User: A lone methionine sits in a loop at this site on bacterial large ribosomal subunit protein bL9, near a helix rich in charged side chains. What does a minibinder need to fit there?

The target sequence is MRVILTEEVPKLGAAGDVVSVKAGYGRNYLLPTGKAMLATESRVRQVEHQRRVIEEKERKRVGGLQELAKSVAGVDLTFEALAGDEGKLFGSVTNVDIAGRLAEQGFDVERRKVLLREPIKRVGEHEVTIRLHRDVQFPVQVVVVAADAPEPEPVDDFVDPDDLPSTEEDDA

The starting binder is SDEARDEAAYAGLSAEEIMFLRFLRSEQRRLIRKYGEMEEEDRRELKAFFNRLIEEEAEEYRRARRQ

This is the structural model for those sequences.
Amino acid sequence: MRVILTEEVPKLGAAGDVVSVKAGYGRNYLLPTGKAMLATESRVRQVEHQRRVIEEKERKRVGGLQELAKSVAGVDLTFEALAGDEGKLFGSVTNVDIAGRLAEQGFDVERRKVLLREPIKRVGEHEVTIRLHRDVQFPVQVVVVAADAPEPEPVDDFVDPDDLPSTEEDDA
Amino acid sequence: SDEARDEAAYAGLSAEEIMFLRFLRSEQRRLIRKYGEMEEEDRRELKAFFNRLIEEEAEEYRRARRQ
């Protein structure tokens, strides 16, 4: 007889498993004790069909994520950022920035998939893990280079008096 | 909620019949847990499938009892 286990039964299966058992075992133990229920083939088939539908959809999605991972793994991300002494950034490079750069290159990766323990605050090469799925993760190389700081506007002590807003005091 | 929907479906059913409906809900929850990163559309479709199945089985049990 076929039964659906309502709880784990040692050596027989886990809760939710459909198993075949000897009729005496099912009728005199599993059913009366509530450890199983009778399985109708129609109901079991509907559940099993839905299970296969979900499994196939997930298999296809994971396969697509693996192809995306291969494409992204071939991309180096370079950021230009203002840096001060010893290569310390004035700001930082975050998972939002990394996701945005990937999006500019045609890779739709959500920021929460970019695993960055703390914002990048120094120039140089950094390895960042992207986790697209529990079973699909890979490192990406992020290179931060110092941008040329724009030169300050001419300082006031070098500004020609004609260039200053000499009219601020309105001597005219 | 699923819990409120299931409680309404249990009305007038035997303990064995309710146990089967609980199995159906448990199976839906197991699939959602196993494929926890499934797309939201697929999650909604899965819930709708099991909601419909539970209601259909509950109504069939009640119909048989009225005879």

Model: Every structure here is a prediction, and each verdict on binding is computed from the modelled interface, not measured.

The binder's second helix lays Met19, Phe20, Phe23 and Leu24 across target Ile4, Met37, Arg43 and Val47, while its Glu27 pairs with target Arg51. In the binder's following loop, Tyr35 rests on target Ile54, Glu55 and Glu58. Its third helix offers Asp42 and Glu45 to target Lys57.

User: What does M19A do in the second helix?

Model: It is expected to make little difference, so the starting design stays. Binder Met19 lies against target Met37, whereas alanine only grazes target Ile4 and Thr6. The binder shifts, losing its salt bridge to target Arg51 but reaching Arg134, changes that may offset each other.

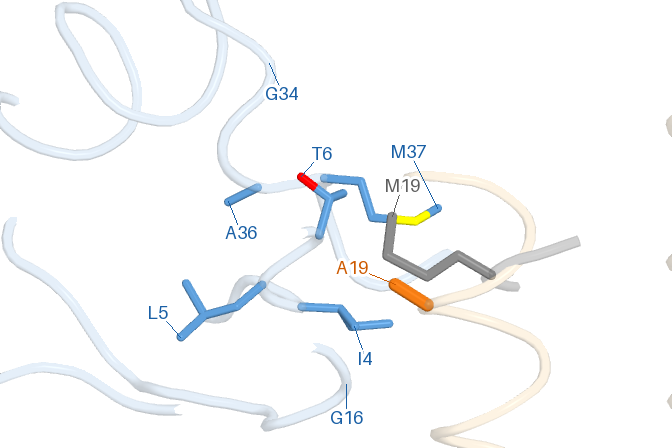
M19A near target Ile4, Thr6 and Met37, with the old side chain gray, the new one orange and target residues blue. Throughout, dashed lines are the polar contacts of just the one model drawn; some don't hold up in repeat predictions, and the text doesn't count them.

User: What about M19Q, with Y61F in the third helix?

Model: This pair is expected to help, and becomes the best design so far. Binder Gln19 still meets target Met37, and Phe61 brushes target Thr40, where tyrosine has no steady contact. The binder resettles, bringing its Phe20 onto target Thr40 and Val44 and its Glu37 onto Arg134. That wider contact may explain the gain, but this mutant alone cannot credit either mutation.

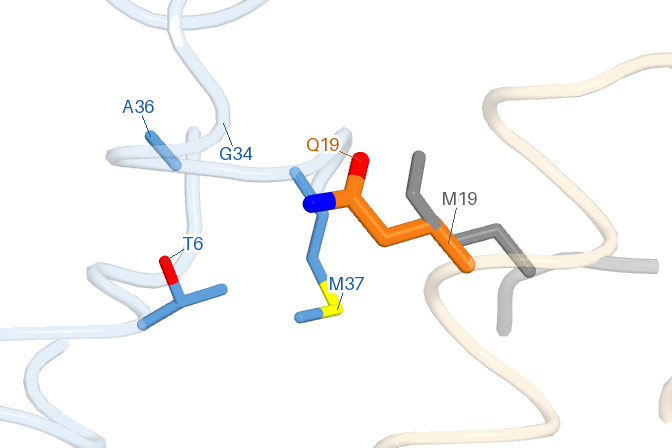
M19Q beside target Met37.

User: And A15P with E39S?

Model: Together they are expected to hurt badly. In the binder's loop, Glu39 lies along target Arg61, which the short serine hardly reaches. Binder position 15 has no lasting contact either way, though proline could disturb the second helix. Either mutation might be responsible, and both are dropped.

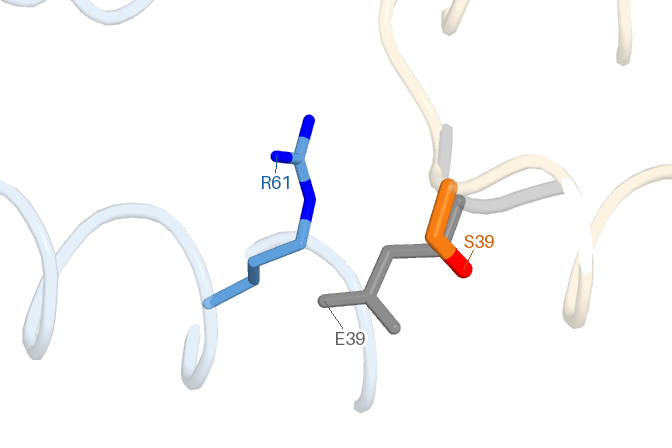
E39S beside target Arg61.

User: How do E37D and F49D fare?

Model: They are expected to hurt and are not kept. Shortening binder Glu37 removes a salt bridge to target Arg131. In the third helix, Asp49 hydrogen-bonds to target Gln50 but lacks the ring that also covers Gln46. Other contacts rearrange, with binder Phe20 leaving target Thr40 and Val44, so the cause is unclear.

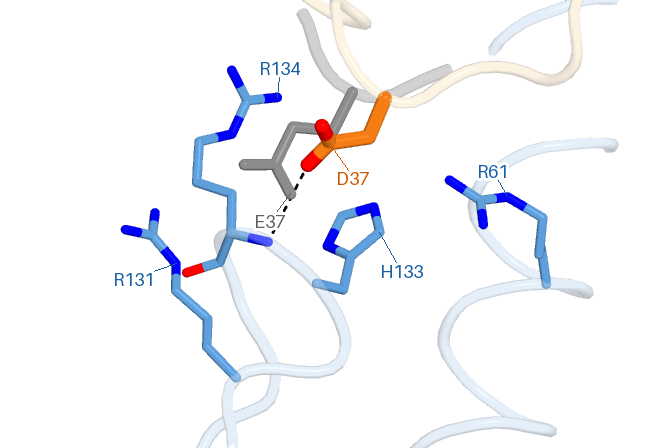
E37D among target Arg61, Arg131, His133 and Arg134.

User: What happens with Q19M alone?

Model: Restoring methionine is expected to hurt, so binder Gln19 stays. Methionine now only skims target Met37, binder Phe20 loses target Thr40 and Val44, and binder Leu53 loses Gln46. This isolates a benefit of glutamine, perhaps through how it seats the helix, even though methionine is more hydrophobic.

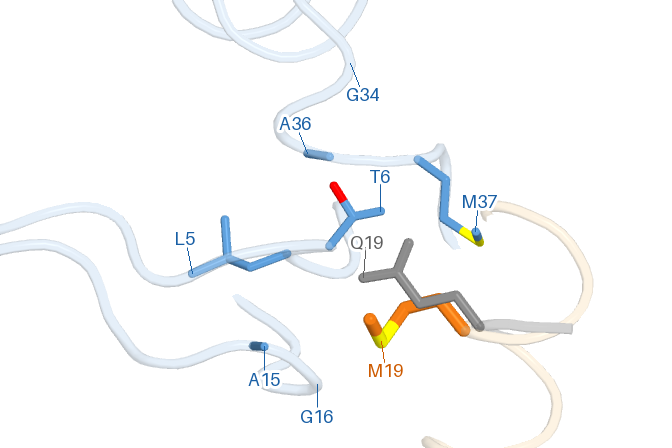
Q19M near target Thr6, Gly16 and Met37.

User: What of E39L plus F61L?

Model: These are expected to help, and both join Gln19 in the best design so far. Binder Leu39 leans on target Arg61 as glutamate does, while Leu61 gives up a faint touch on target Thr40. Leucine may suit the hydrocarbon stem of arginine, but the contacts neither explain the gain nor separate the mutations.

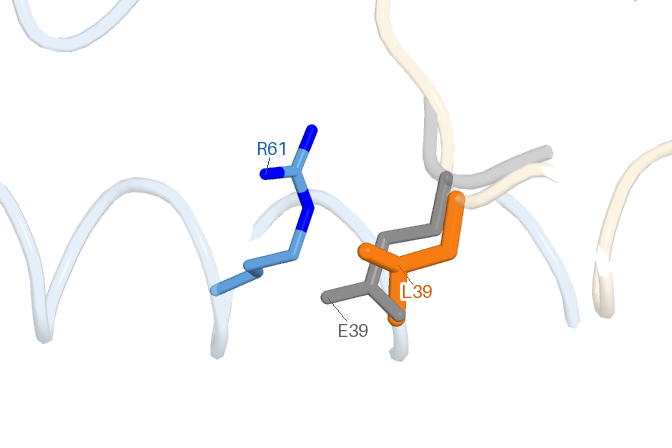
E39L beside target Arg61.

User: Does E57D, in the third helix, change anything?

Model: It is expected to hurt. Binder Glu57 both hydrogen-bonds to target Thr40 and forms a salt bridge with Arg43. Aspartate, one carbon shorter, holds only the arginine, and binder Leu53 also slips off target Gln46. Reach seems to matter here beyond charge, and glutamate stays.

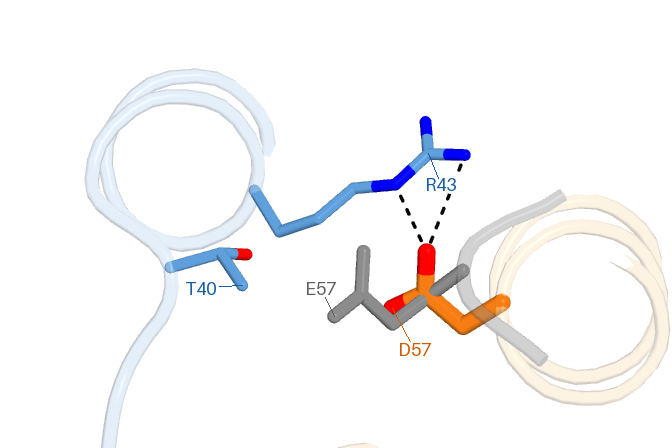
E57D with target Thr40 and Arg43.

User: And F23W, in the second helix?

Model: That mutation is expected to help and is carried forward. Binder Phe23 contacts target Ile4 and Met37. Tryptophan keeps both, adds target Gly16, Val18, Val44 and Val47, and hydrogen-bonds to the Gly16 backbone. Its larger ring probably fills this hydrophobic patch better, while supplying an NH donor that phenylalanine lacks. Binder Leu46 also gains contact with target Ile54.

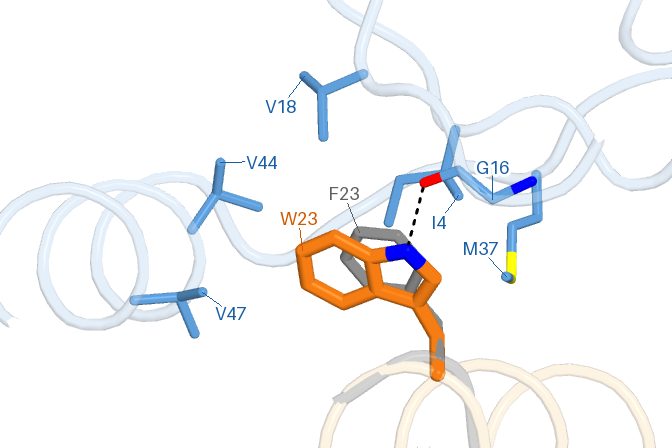
F23W among target Ile4, Gly16, Val18, Met37, Val44 and Val47.

User: How does K34R with E45D compare?

Model: No real change is expected, so neither is adopted. Binder Lys34, in the second helix, pairs with target Glu55, and binder Glu45 with target Lys57. The replacements keep their charges but lose both salt bridges, suggesting that these pairings contribute little.

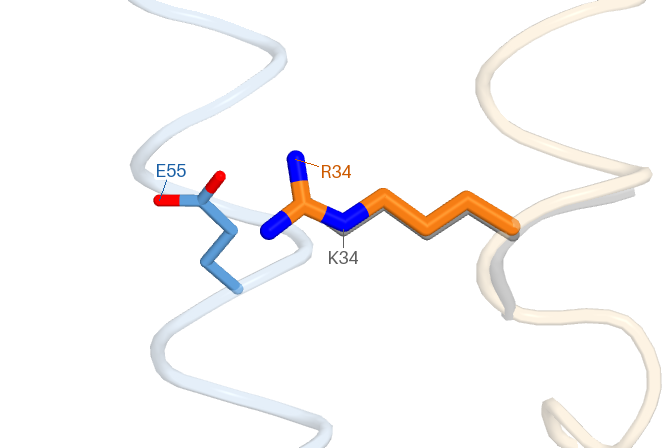
K34R near target Glu55.

User: What if the loop takes Y35K and E37W?

Model: The combination is expected to hurt and is set aside. Binder Lys35 pairs with target Glu55 as binder Lys34 loses that bridge, and tyrosine's contact with target Glu58 disappears. Binder Trp37 still lies on target His133 and Arg134, but without glutamate's salt bridge and hydrogen bonds. Either set of losses could matter.

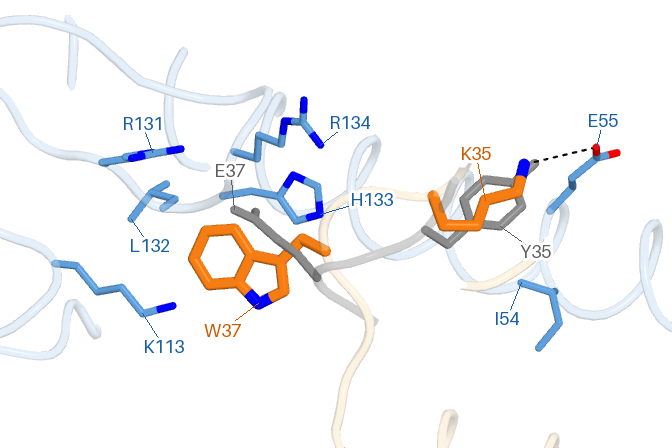
Y35K and E37W near target Ile54, Glu55, Arg131, His133 and Arg134.

User: And E37R by itself?

Model: It is expected to hurt, so binder Glu37 remains. Arginine keeps only the backbone hydrogen bond to target Arg61, losing Arg131, His133 and Arg134. A positive side chain is plausibly unwelcome among those target arginines.

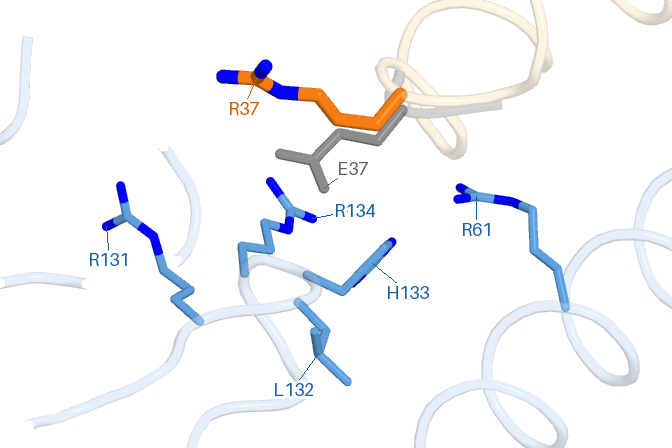
E37R with target Arg61, Arg131, His133 and Arg134.

User: What comes of E37D with L53M?

Model: The predicted effect is neutral, leaving the best design so far unchanged. Binder Asp37 loses the bridge to target Arg131 but retains His133 and the hydrogen bond to the Arg134 backbone. In the third helix, Met53 adds target Val47 to leucine's contacts with Arg43 and Gln46. The effects may be small or may cancel.

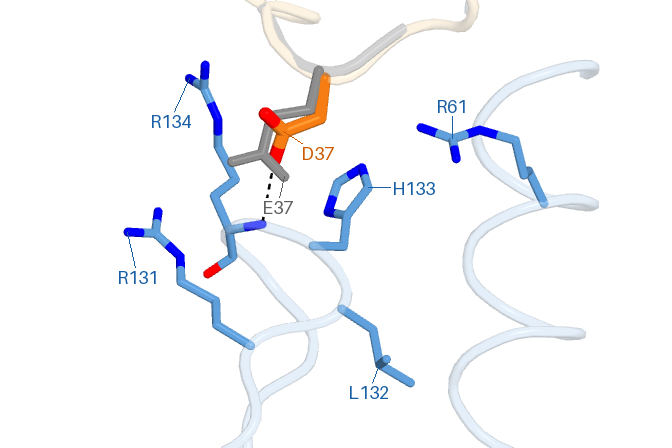
E37D near target Arg131, His133 and Arg134.

User: How about W23G with D42Y?

Model: They are expected to hurt severely and are discarded. The mutant cannot be placed reliably on the target, so its contacts are unknown. Glycine removes the whole ring of binder Trp23 and tends to loosen helices, while tyrosine removes an acid that pairs with target Lys57. Losing the ring is the likelier cause, though it is not isolated.

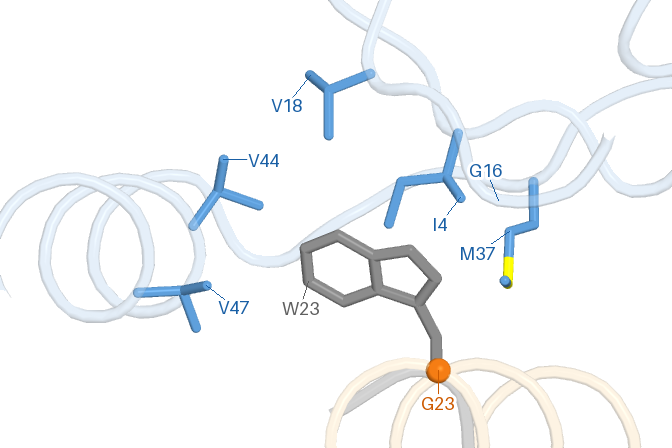
W23G laid onto the earlier design's pose, with target Ile4, Gly16, Val18, Met37, Val44 and Val47.

User: What do F49L and F50Y do in the third helix?

Model: The two are expected to hurt, so both phenylalanines stay. Binder Leu49 keeps target Gln50 but loses Gln46, while binder Tyr50 keeps target Val47 and adds Gln50. Binder Leu53 also leaves target Arg43. Reduced coverage or an awkward new hydroxyl could be the cost.

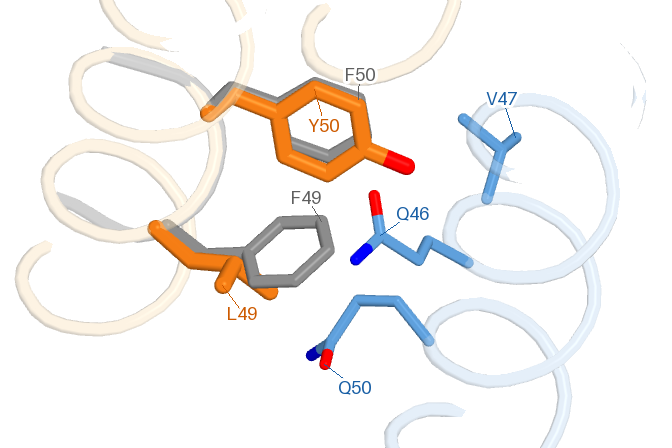
F49L and F50Y beside target Gln46, Val47 and Gln50.

User: And E37D combined with E57Q?

Model: This is expected neither to help nor to hurt, and is not adopted. Binder Asp37 again misses target Arg131. Binder Gln57 trades the salt bridge with target Arg43 for a hydrogen bond and still reaches Thr40. Alongside E57D, this suggests that length matters more than charge there.

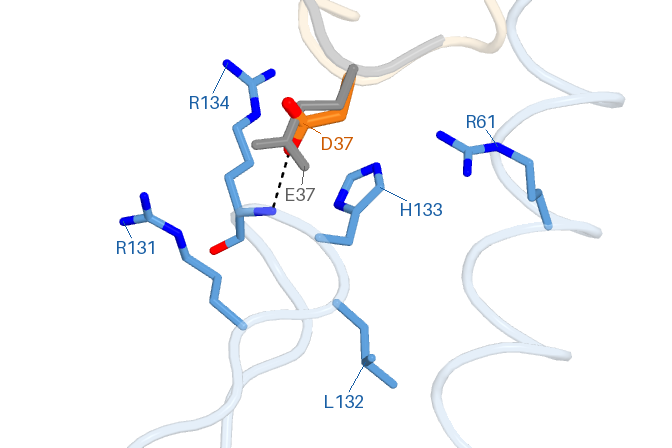
E37D beside target Arg61, Arg131 and Arg134.

User: What does E37D do alone?

Model: Predicted binding stays about level, and glutamate is retained. The bridge to target Arg131 goes, but the His133 contact and Arg134 backbone bond persist, and binder Arg33 gains a backbone hydrogen bond to target Arg134. The bridge therefore looks dispensable, which points to F49D in the earlier pair, although that mutant has a different background.

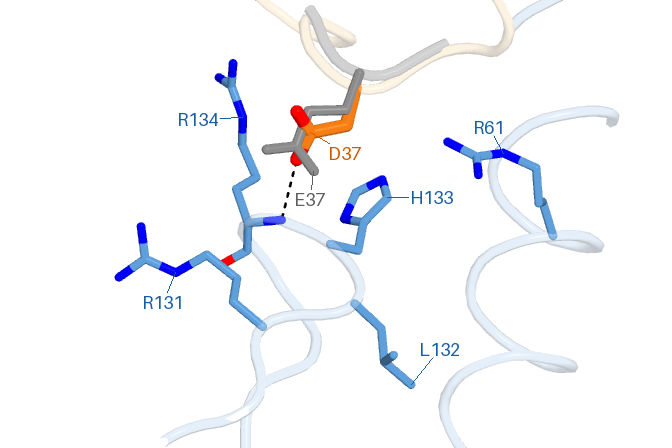
E37D with target Arg61 and Arg131 through Arg134.

User: What about L53A?

Model: Little change is expected, and leucine stays. Binder Leu53 covers target Arg43 and Gln46, whereas alanine just grazes Arg43. Meanwhile binder Leu24 picks up Arg43, and binder Met38 and Asp42 replace Leu46 against target Ile54, which may compensate.

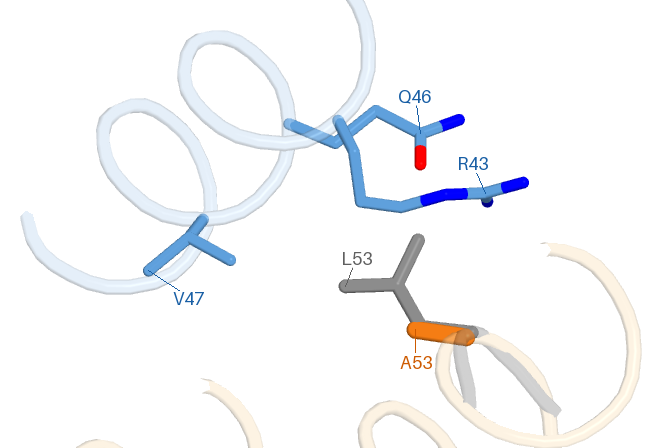
L53A near target Arg43, Gln46 and Val47.

User: Which design is best overall, and what does this target want?

Model: The best carries M19Q, F23W, E39L and F61L. It is predicted to bind far better than the start, with a confidently modelled interface.

Its sequence is SDEARDEAAYAGLSAEEIQFLRWLRSEQRRLIRKYGEMLEEDRRELKAFFNRLIEEEAEELRRARRQ

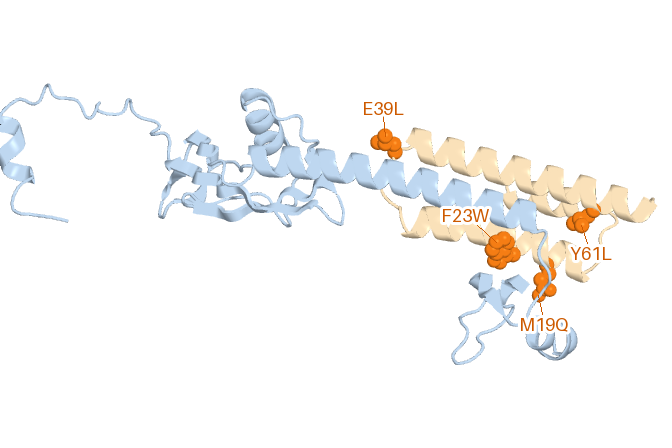
The final complex, with the target pale blue, the binder pale orange and side chains that differ from the start as orange spheres.

The predictions favor tryptophan at binder position 23, covering the hydrophobic patch around target Met37 and bonding to the Gly16 backbone, with binder Phe20 alongside and glutamine preferred to methionine at 19. In the binder's loop, they favor an acid of either length at 37, bonding to the backbone of target Arg134. Binder position 57 suits glutamate or glutamine, long enough to reach both target Thr40 and Arg43.

Paired mutations give less direct support for binder Tyr35, Phe49 and Phe50 along the target helix, and for leucines at 39 and 61. Binder positions 34, 45 and 53 tolerate the changes tried. The predictions disfavor arginine at binder position 37 and aspartate at 57 and, with less certainty about individual blame, stripping the rings from 23 or 49, or combining proline at 15 with serine at 39.